User: The target is a DUF3081 family protein from Catenovulum: MKNTLDSKYIYRIFSFIVEKGEKTPEGHVLNGLTAVEYQDGYIIEISDHKVTLTLGFHQSYQLDYKNQLELDDFMMKIEQISRDFKSTK
The starting antibody Fv, numbered sequentially along each chain, is: VH: QVQLVQSGAEVKKPGSSVKVSCKSSGGSIRRSLVSWVRQAPGQGLDWMGGIIPLLGAAAYAQKFQGRVTISADIFSNTAYMELNSLTSEDTAVYFCARDVRLSPLVATIVWGQGTTVTVSS VL: QSALTQPPAVSGTPGQRVTISCSGSDSNIGDSSVNWYQQFPGTAPKLLIYSDDKRASVVPDRFSGSKSGTSASLAISGLQSEDEAEYYCAARDRSTGTQVFGGGTQLTVL

The two are predicted to dock like this:
Amino acid sequence: MKNTLDSKYIYRIFSFIVEKGEKTPEGHVLNGLTAVEYQDGYIIEISDHKVTLTLGFHQSYQLDYKNQLELDDFMMKIEQISRDFKSTK
Amino acid sequence: QVQLVQSGAEVKKPGSSVKVSCKSSGGSIRRSLVSWVRQAPGQGLDWMGGIIPLLGAAAYAQKFQGRVTISADIFSNTAYMELNSLTSEDTAVYFCARDVRLSPLVATIVWGQGTTVTVSS
Amino acid sequence: QSALTQPPAVSGTPGQRVTISCSGSDSNIGDSSVNWYQQFPGTAPKLLIYSDDKRASVVPDRFSGSKSGTSASLAISGLQSEDEAEYYCAARDRSTGTQVFGGGTQLTVL
Repeated sequence: MKNTLDSKYIYRIFSFIVEKGEKTPEGHVLNGLTAVEYQDGYIIEISDHKVTLTLGFHQSYQLDYKNQLELDDFMMKIEQISRDFKSTK
Repeated sequence: QVQLVQSGAEVKKPGSSVKVSCKSSGGSIRRSLVSWVRQAPGQGLDWMGGIIPLLGAAAYAQKFQGRVTISADIFSNTAYMELNSLTSEDTAVYFCARDVRLSPLVATIVWGQGTTVTVSS
Repeated sequence: QSALTQPPAVSGTPGQRVTISCSGSDSNIGDSSVNWYQQFPGTAPKLLIYSDDKRASVVPDRFSGSKSGTSASLAISGLQSEDEAEYYCAARDRSTGTQVFGGGTQLTVL
């Protein structure tokens, strides 16, 4: 998964979830994805509770997942959000 | 309960190096920012840098760039700060700090007890 | 040199409300969350407030934070003698990619 995502895209997805998602004690939730910002303000996460995408310093990111099926499901949720965001607005 | 325990006090000569450890007892540091902050006698807090072990990413304050190295060992749940080319101006208490999320509703930042480094000839 | 400016000292009497200001810039307070720390002599700082106005675990509700533009404020109501300490604001500064602290404010309870 090291060549299909970039940090600008990840941050746009994160921002969209925060803007349009339901606020909960955990963070913001949209399309089965939870967006969280850490207390120091440097680390952000997007998770569906099976897969976690973490973004930090120097545009670095990491995906934590157990298997390809769960990763594929997670990426489909991400892609759906990006379609909603990219629809001219 | 998360605690950060730092290595003991050090007395160093100018031109030498010091490496301070910061072990987290409870909760993995893997997904945390572990920061290093120092405080010279009678002075305020001075952020030196930090590391996010999961990402293998570290950042440093400009005044320390080139002299400080911050690292982490996820297996031992320990972060390290090494400061080189010491001068008397580096005499300070050195703290580590990490963010902690004990549950979705319980969040804080935990600080180590501090490590006194004295640099004298 | 601190990118965040705090008054060096404030004072109050028990039961009063005091505030501590923290002034920054668009690249720090204007762009990112503000934390507040309390430090007693000879001890490590403790987190009081994060994300501008959220109290950390076990912090009394008489401590509150706020932010407007490039300035932040810590308020302490019902001032008590044990509140006598040094207080620091902190924020990320996007222009340097680092965290910055204010110079600290000594609170004296008279």

Reply: Every structure and outcome here comes from computational prediction, not from an assay.

User: What does heavy R101K do?

Reply: It is predicted to be harmful. Arg101, in CDR-H3, only grazes target Val36 and Gln39, and the lysine design has no reliable pose, so contacts do not explain the loss. Keeping the positive charge is apparently not enough.

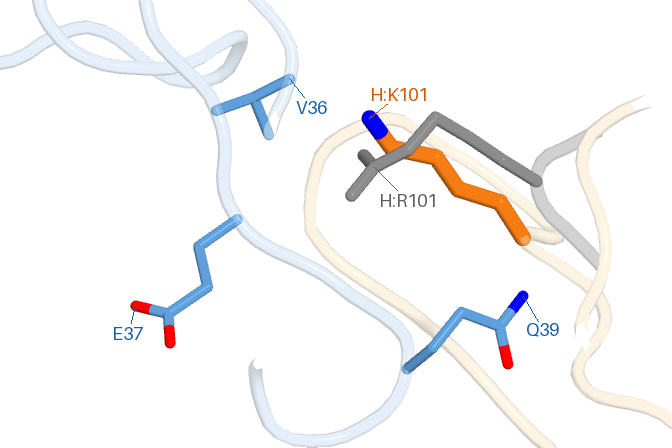
Heavy R101K, with the old side chain in gray, the new one in orange, and target Val36, Glu37 and Gln39 in blue. Throughout, dashed lines are the polar contacts of just the one model drawn; the text goes by what most predictions agree on, which may be fewer bonds.

User: What about light R92D?

Reply: This is expected to reduce affinity sharply. Arg92 in CDR-L3 hydrogen-bonds to the backbone of target Gly41 and rests against Tyr42. The new design cannot be placed with confidence, but aspartate lacks arginine's reach and hydrogen-bond donors, and target Asp40 may repel it.

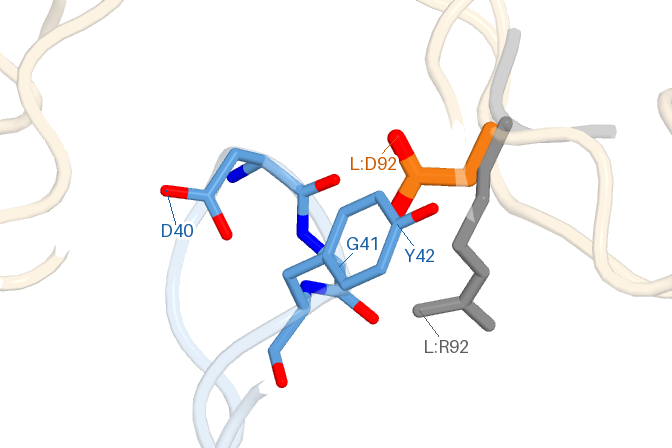
Light R92D, laid onto the earlier design's pose, with target Asp40, Gly41 and Tyr42.

User: And heavy R31G?

Reply: The substitution is predicted to be harmful. Arg31 in CDR-H1 forms salt bridges with target Glu45 and Asp64 and a hydrogen bond to Thr54. The resulting pose is uncertain, but glycine has no side chain to replace these links.

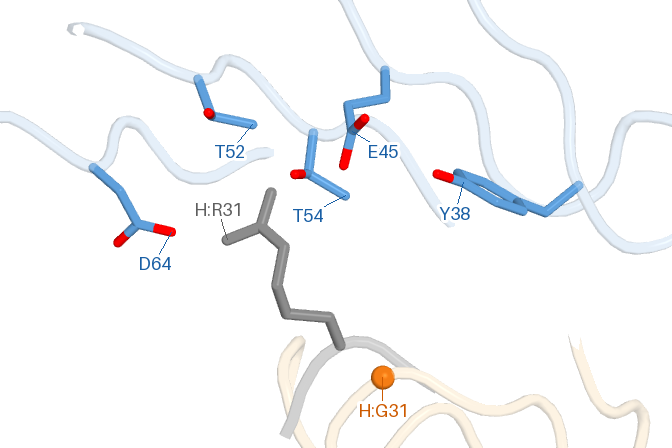
Heavy R31G with target Glu45, Thr54 and Asp64.

User: How does heavy L54K + D99I fare?

Reply: The pair is expected to reduce affinity. Leu54 in CDR-H2 lies against target Thr54 and Gln62, while Asp99 in CDR-H3 sits near the like-charged target Asp40. Isoleucine would remove that repulsion, but with two changes and no dependable pose, neither can be singled out.

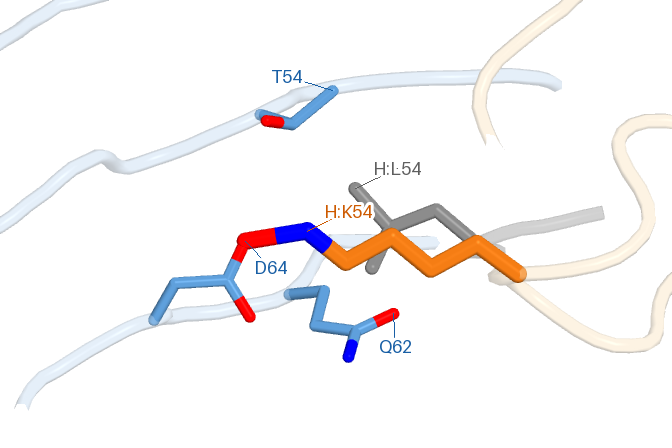
Heavy L54K from the paired design, with target Thr54, Gln62 and Asp64.

User: And heavy L54K alone?

Reply: It too is predicted to be harmful, so the starting design remains the baseline. The pose is again unclear, though a flexible, charged lysine probably covers target Thr54 and Gln62 less well than leucine. The effect of heavy D99I stays unresolved.

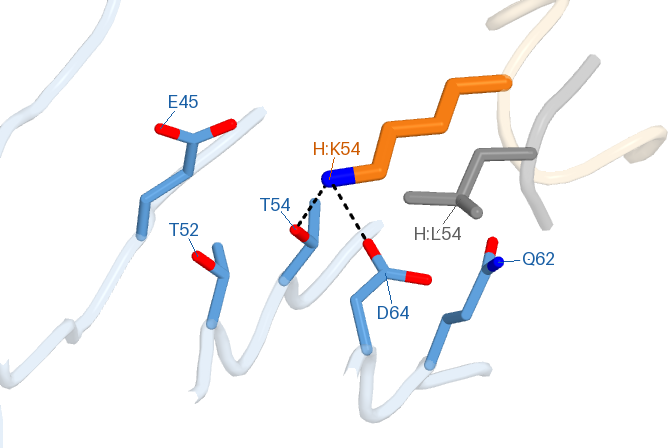
Heavy L54K with target Glu45, Thr54, Gln62 and Asp64.

User: What happens with heavy A107W?

Reply: It is expected to enhance affinity greatly, and this design becomes the baseline. Ala107 in CDR-H3 hardly reaches target Gln39, whereas tryptophan packs against both Tyr38 and Gln39, its broad ring probably filling vacant space. Heavy Asp99 gains a hydrogen bond to target Gln39 and heavy Pro104 a backbone hydrogen bond to Tyr38, while light Tyr50 loses its contact with Gln39.

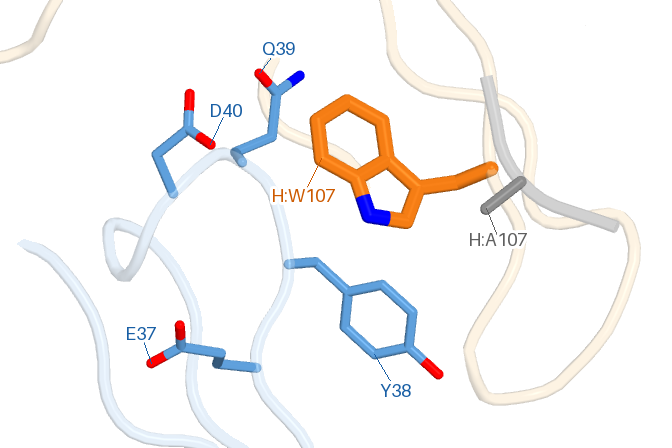
Heavy A107W with target Glu37, Tyr38, Gln39 and Asp40.

User: What does heavy L105G do?

Reply: This is predicted to be helpful and is carried into the baseline. Leu105 in CDR-H3 covers target Pro25, Glu26 and Gly27; glycine merely brushes the first two. Elsewhere, heavy Arg31 meets target Tyr38, heavy Ile52 meets Gly56, heavy Leu33 shifts from Gln39 to Asp40, and heavy Asp99 lets go of Gln39. A less bulky, more flexible loop may let the rest of the interface settle.

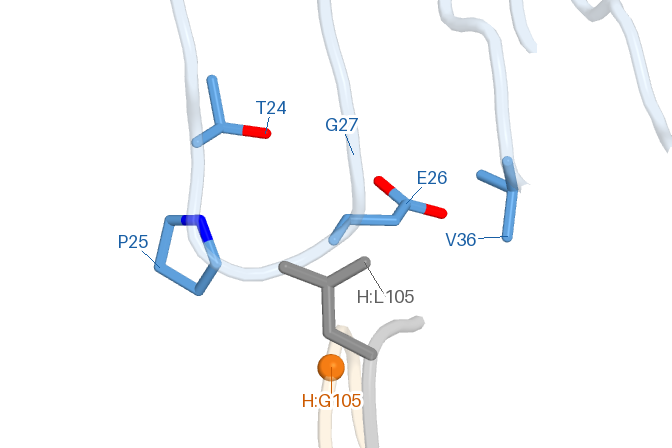
Heavy L105G with target Pro25, Glu26 and Gly27.

User: How about light Q99D?

Reply: Affinity is expected to fall. Gln99 in CDR-L3 makes a backbone hydrogen bond with target Tyr42, and aspartate keeps it while adding another hydrogen bond and some packing. Those gains do not explain the result. The cost may lie in bringing a negative charge to an acidic target, or in the heavy chain's lost contacts with target Tyr38, Asp40 and Gly56.

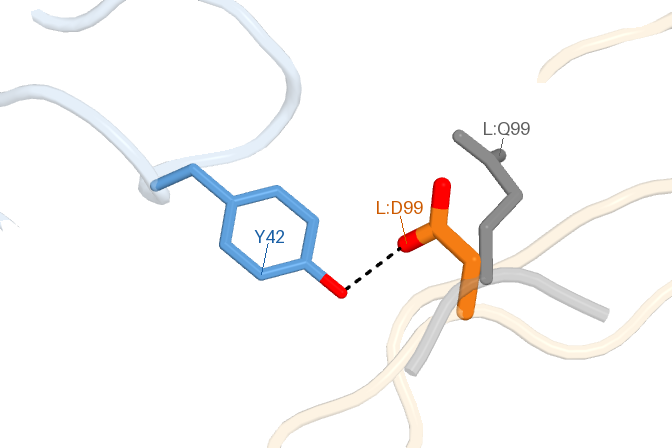
Light Q99D with target Tyr42.

User: What if heavy W107A restores the alanine?

Reply: That is predicted to be very harmful. Packing against target Tyr38 and Gln39 dwindles to a glancing contact with Gln39. Heavy Asp99 picks up contacts with both residues, but these apparently cannot replace the large ring, so Trp107 stays.

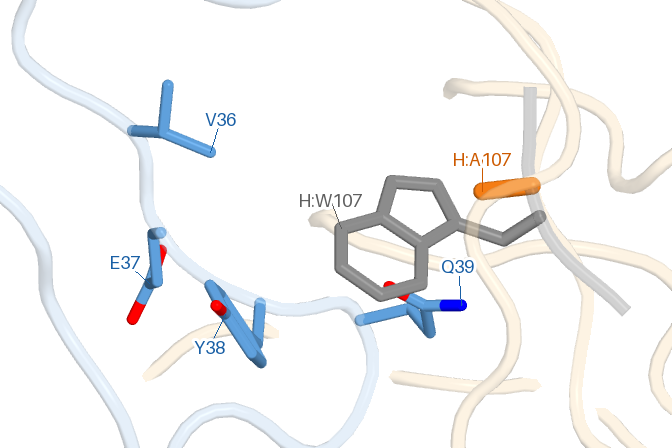
Heavy W107A with target Val36, Glu37, Tyr38 and Gln39.

User: And heavy R101T?

Reply: It is expected to reduce affinity substantially. In the current baseline, Arg101 forms salt bridges with target Glu26 and Glu45, and both packs against and hydrogen-bonds to Tyr38. Threonine keeps the packing and bonds to target Gln39 instead, but is short and neutral. The missing salt bridges are a likely cause, even though heavy Arg31 takes over Glu45.

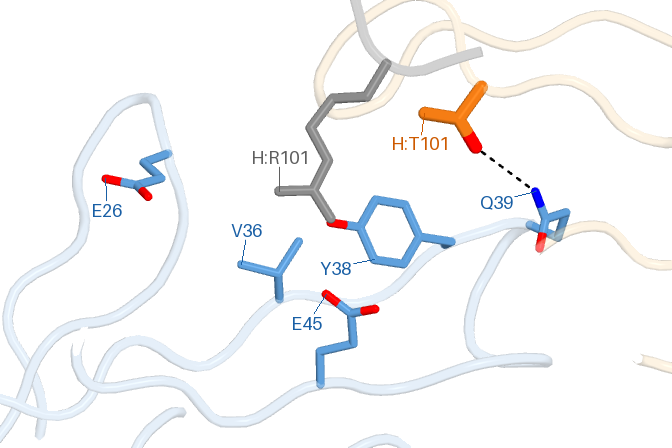
Heavy R101T with target Glu26, Tyr38, Gln39 and Glu45.

User: What comes of heavy G50Q?

Reply: The change is predicted to be harmful. Gly50 in CDR-H2 scarcely meets target Phe57, and glutamine does pack against it. However, heavy Leu33 loses target Tyr42 and heavy Ile52 loses Gly56, suggesting that the added bulk displaces its neighbors.

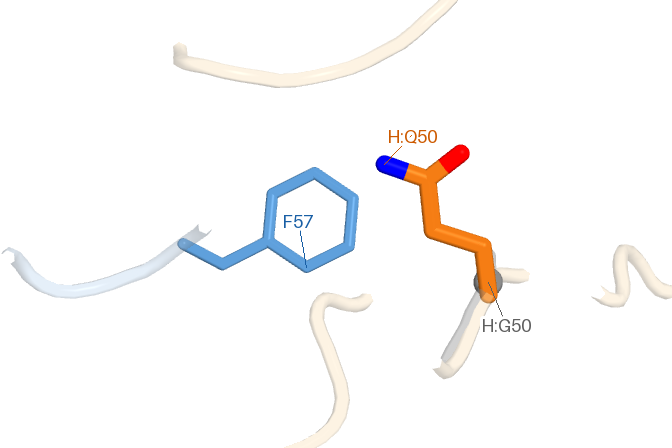
Heavy G50Q with target Phe57.

User: What about heavy L54P?

Reply: A large drop in affinity is expected. Proline keeps target Gln62 but loses Thr54, while heavy Leu55 comes away from Gly56 and heavy Ala57 from Phe57. Its constrained backbone may distort CDR-H2, spreading the damage along the loop.

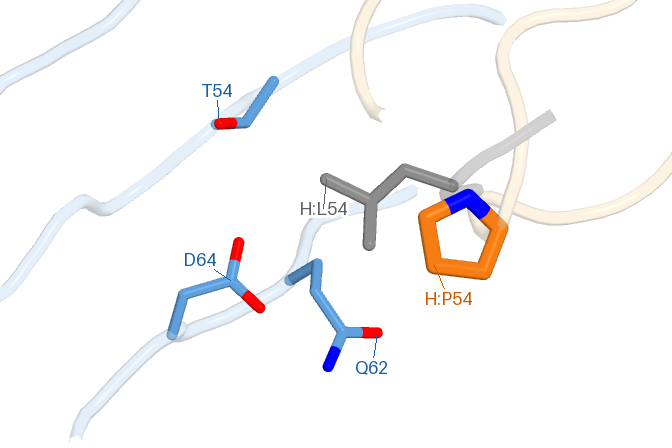
Heavy L54P with target Thr54, Gln62 and Asp64.

User: How does heavy R101Y fare?

Reply: It is predicted to be strongly harmful. No trustworthy pose emerges, but tyrosine cannot reproduce the salt bridges to target Glu26 and Glu45. With lysine and threonine also falling short, the position seems to favor arginine's combination of charge, reach and a flat hydrogen-bonding tip.

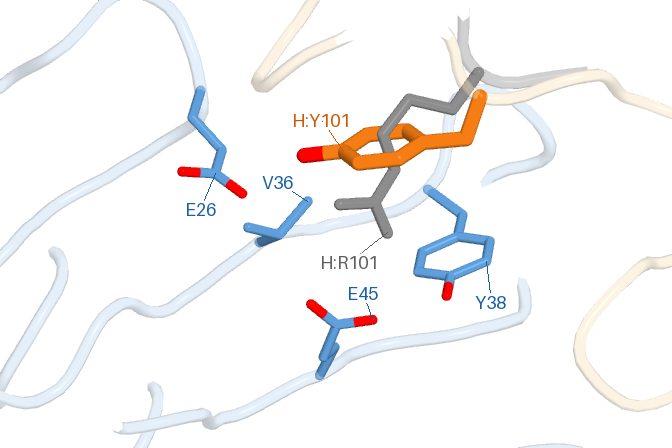
Heavy R101Y, laid onto the earlier design's pose, with target Glu26, Tyr38 and Glu45.

User: And heavy I51L?

Reply: This substitution is expected to reduce affinity. Either residue at this CDR-H2 position only skims target Phe57, and the one contact lost is between heavy Arg31 and target Thr52. The contacts explain little; isoleucine may support the loop's shape better.

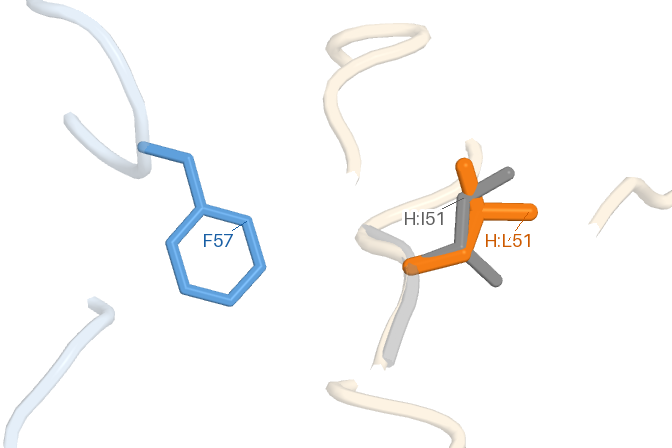
Heavy I51L with target Phe57.

User: What does heavy D99N + light Q99T do?

Reply: Together they are predicted to be helpful, and both enter the baseline. Heavy Asn99 replaces a like-charge encounter with a hydrogen bond to target Asp40, and also packs against Gln39. Light Thr99 keeps the backbone hydrogen bond to target Tyr42 and adds another bond without adding charge, although light Gly97 loses its own to Tyr42. Relief of repulsion is a plausible reason, but neither substitution appears alone, so the credit belongs to the pair.

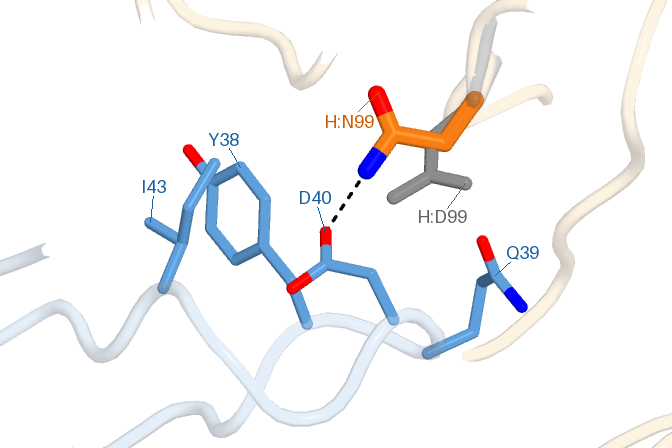
Heavy D99N with target Tyr38, Gln39, Asp40 and Ile43.

User: What happens with heavy I52L?

Reply: It is expected to reduce affinity markedly. Ile52 in CDR-H2 spans target Ile43, Gly56 and Phe57, whereas leucine holds only Ile43, and heavy Ala57 also loses Phe57. The two side chains are the same size, so this hydrophobic patch appears sensitive to where they branch.

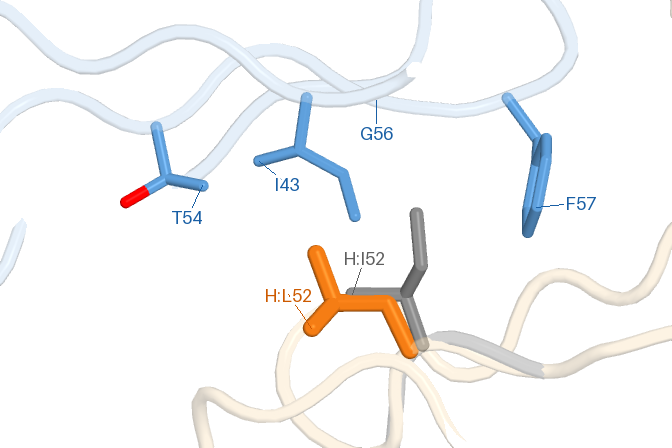
Heavy I52L with target Ile43, Gly56 and Phe57.

User: And heavy L54I?

Reply: It is predicted to be harmless but no improvement, so the baseline keeps Leu54. Isoleucine retains target Gln62 and gives up Thr54, which heavy Leu55 then covers. Unlike lysine or proline, it probably preserves both the loop's nonpolar character and its shape.

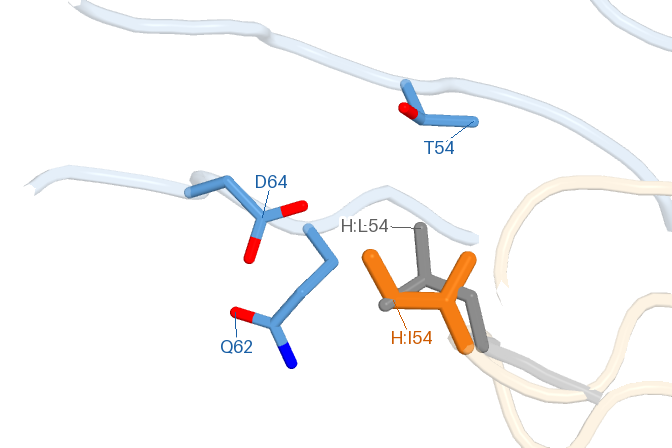
Heavy L54I with target Thr54, Gln62 and Asp64.

User: Which design is best overall?

Reply: The one carrying heavy D99N + L105G + A107W and light Q99T, which together are expected to enhance affinity greatly over the start. Its sequence is: VH: QVQLVQSGAEVKKPGSSVKVSCKSSGGSIRRSLVSWVRQAPGQGLDWMGGIIPLLGAAAYAQKFQGRVTISADIFSNTAYMELNSLTSEDTAVYFCARNVRLSPGVWTIVWGQGTTVTVSS VL: QSALTQPPAVSGTPGQRVTISCSGSDSNIGDSSVNWYQQFPGTAPKLLIYSDDKRASVVPDRFSGSKSGTSASLAISGLQSEDEAEYYCAARDRSTGTTVFGGGTQLTVL

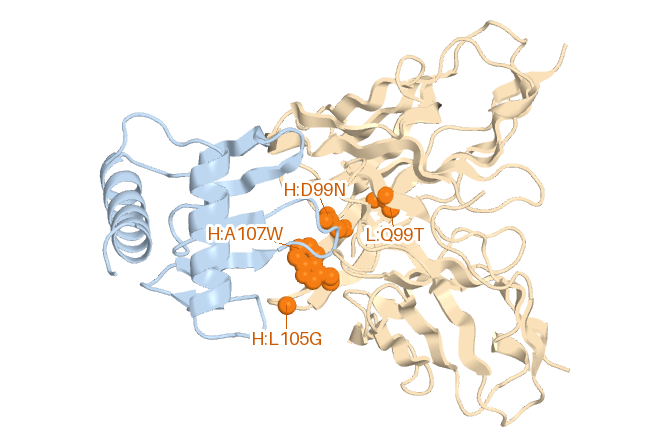
The whole final complex, with the target in pale blue, the binder in pale orange, and side chains that differ from the start as orange spheres.

User: What does this target want from a binder?

Reply: The predictions favor arginines facing its acidic and polar surface: heavy Arg101 at target Glu45 and Tyr38, heavy Arg31 at Asp64, and light Arg92 at Gly41 and Tyr42. They also favor a large aromatic at heavy 107 over target Tyr38 and Gln39, with glycine at heavy 105. In CDR-H2, they prefer isoleucine at heavy 52 against target Ile43, Gly56 and Phe57, and leucine or isoleucine at heavy 54 against Gln62. Neutral polar residues at heavy 99 and light 99 are favored as a pair, bonding to target Asp40 and Tyr42.

They disfavor replacing those arginines, adding aspartate at light 92 or 99, and putting lysine or proline at heavy 54. Glutamine at heavy 50 also fares poorly, as does even the conservative change to leucine at heavy 51 or 52.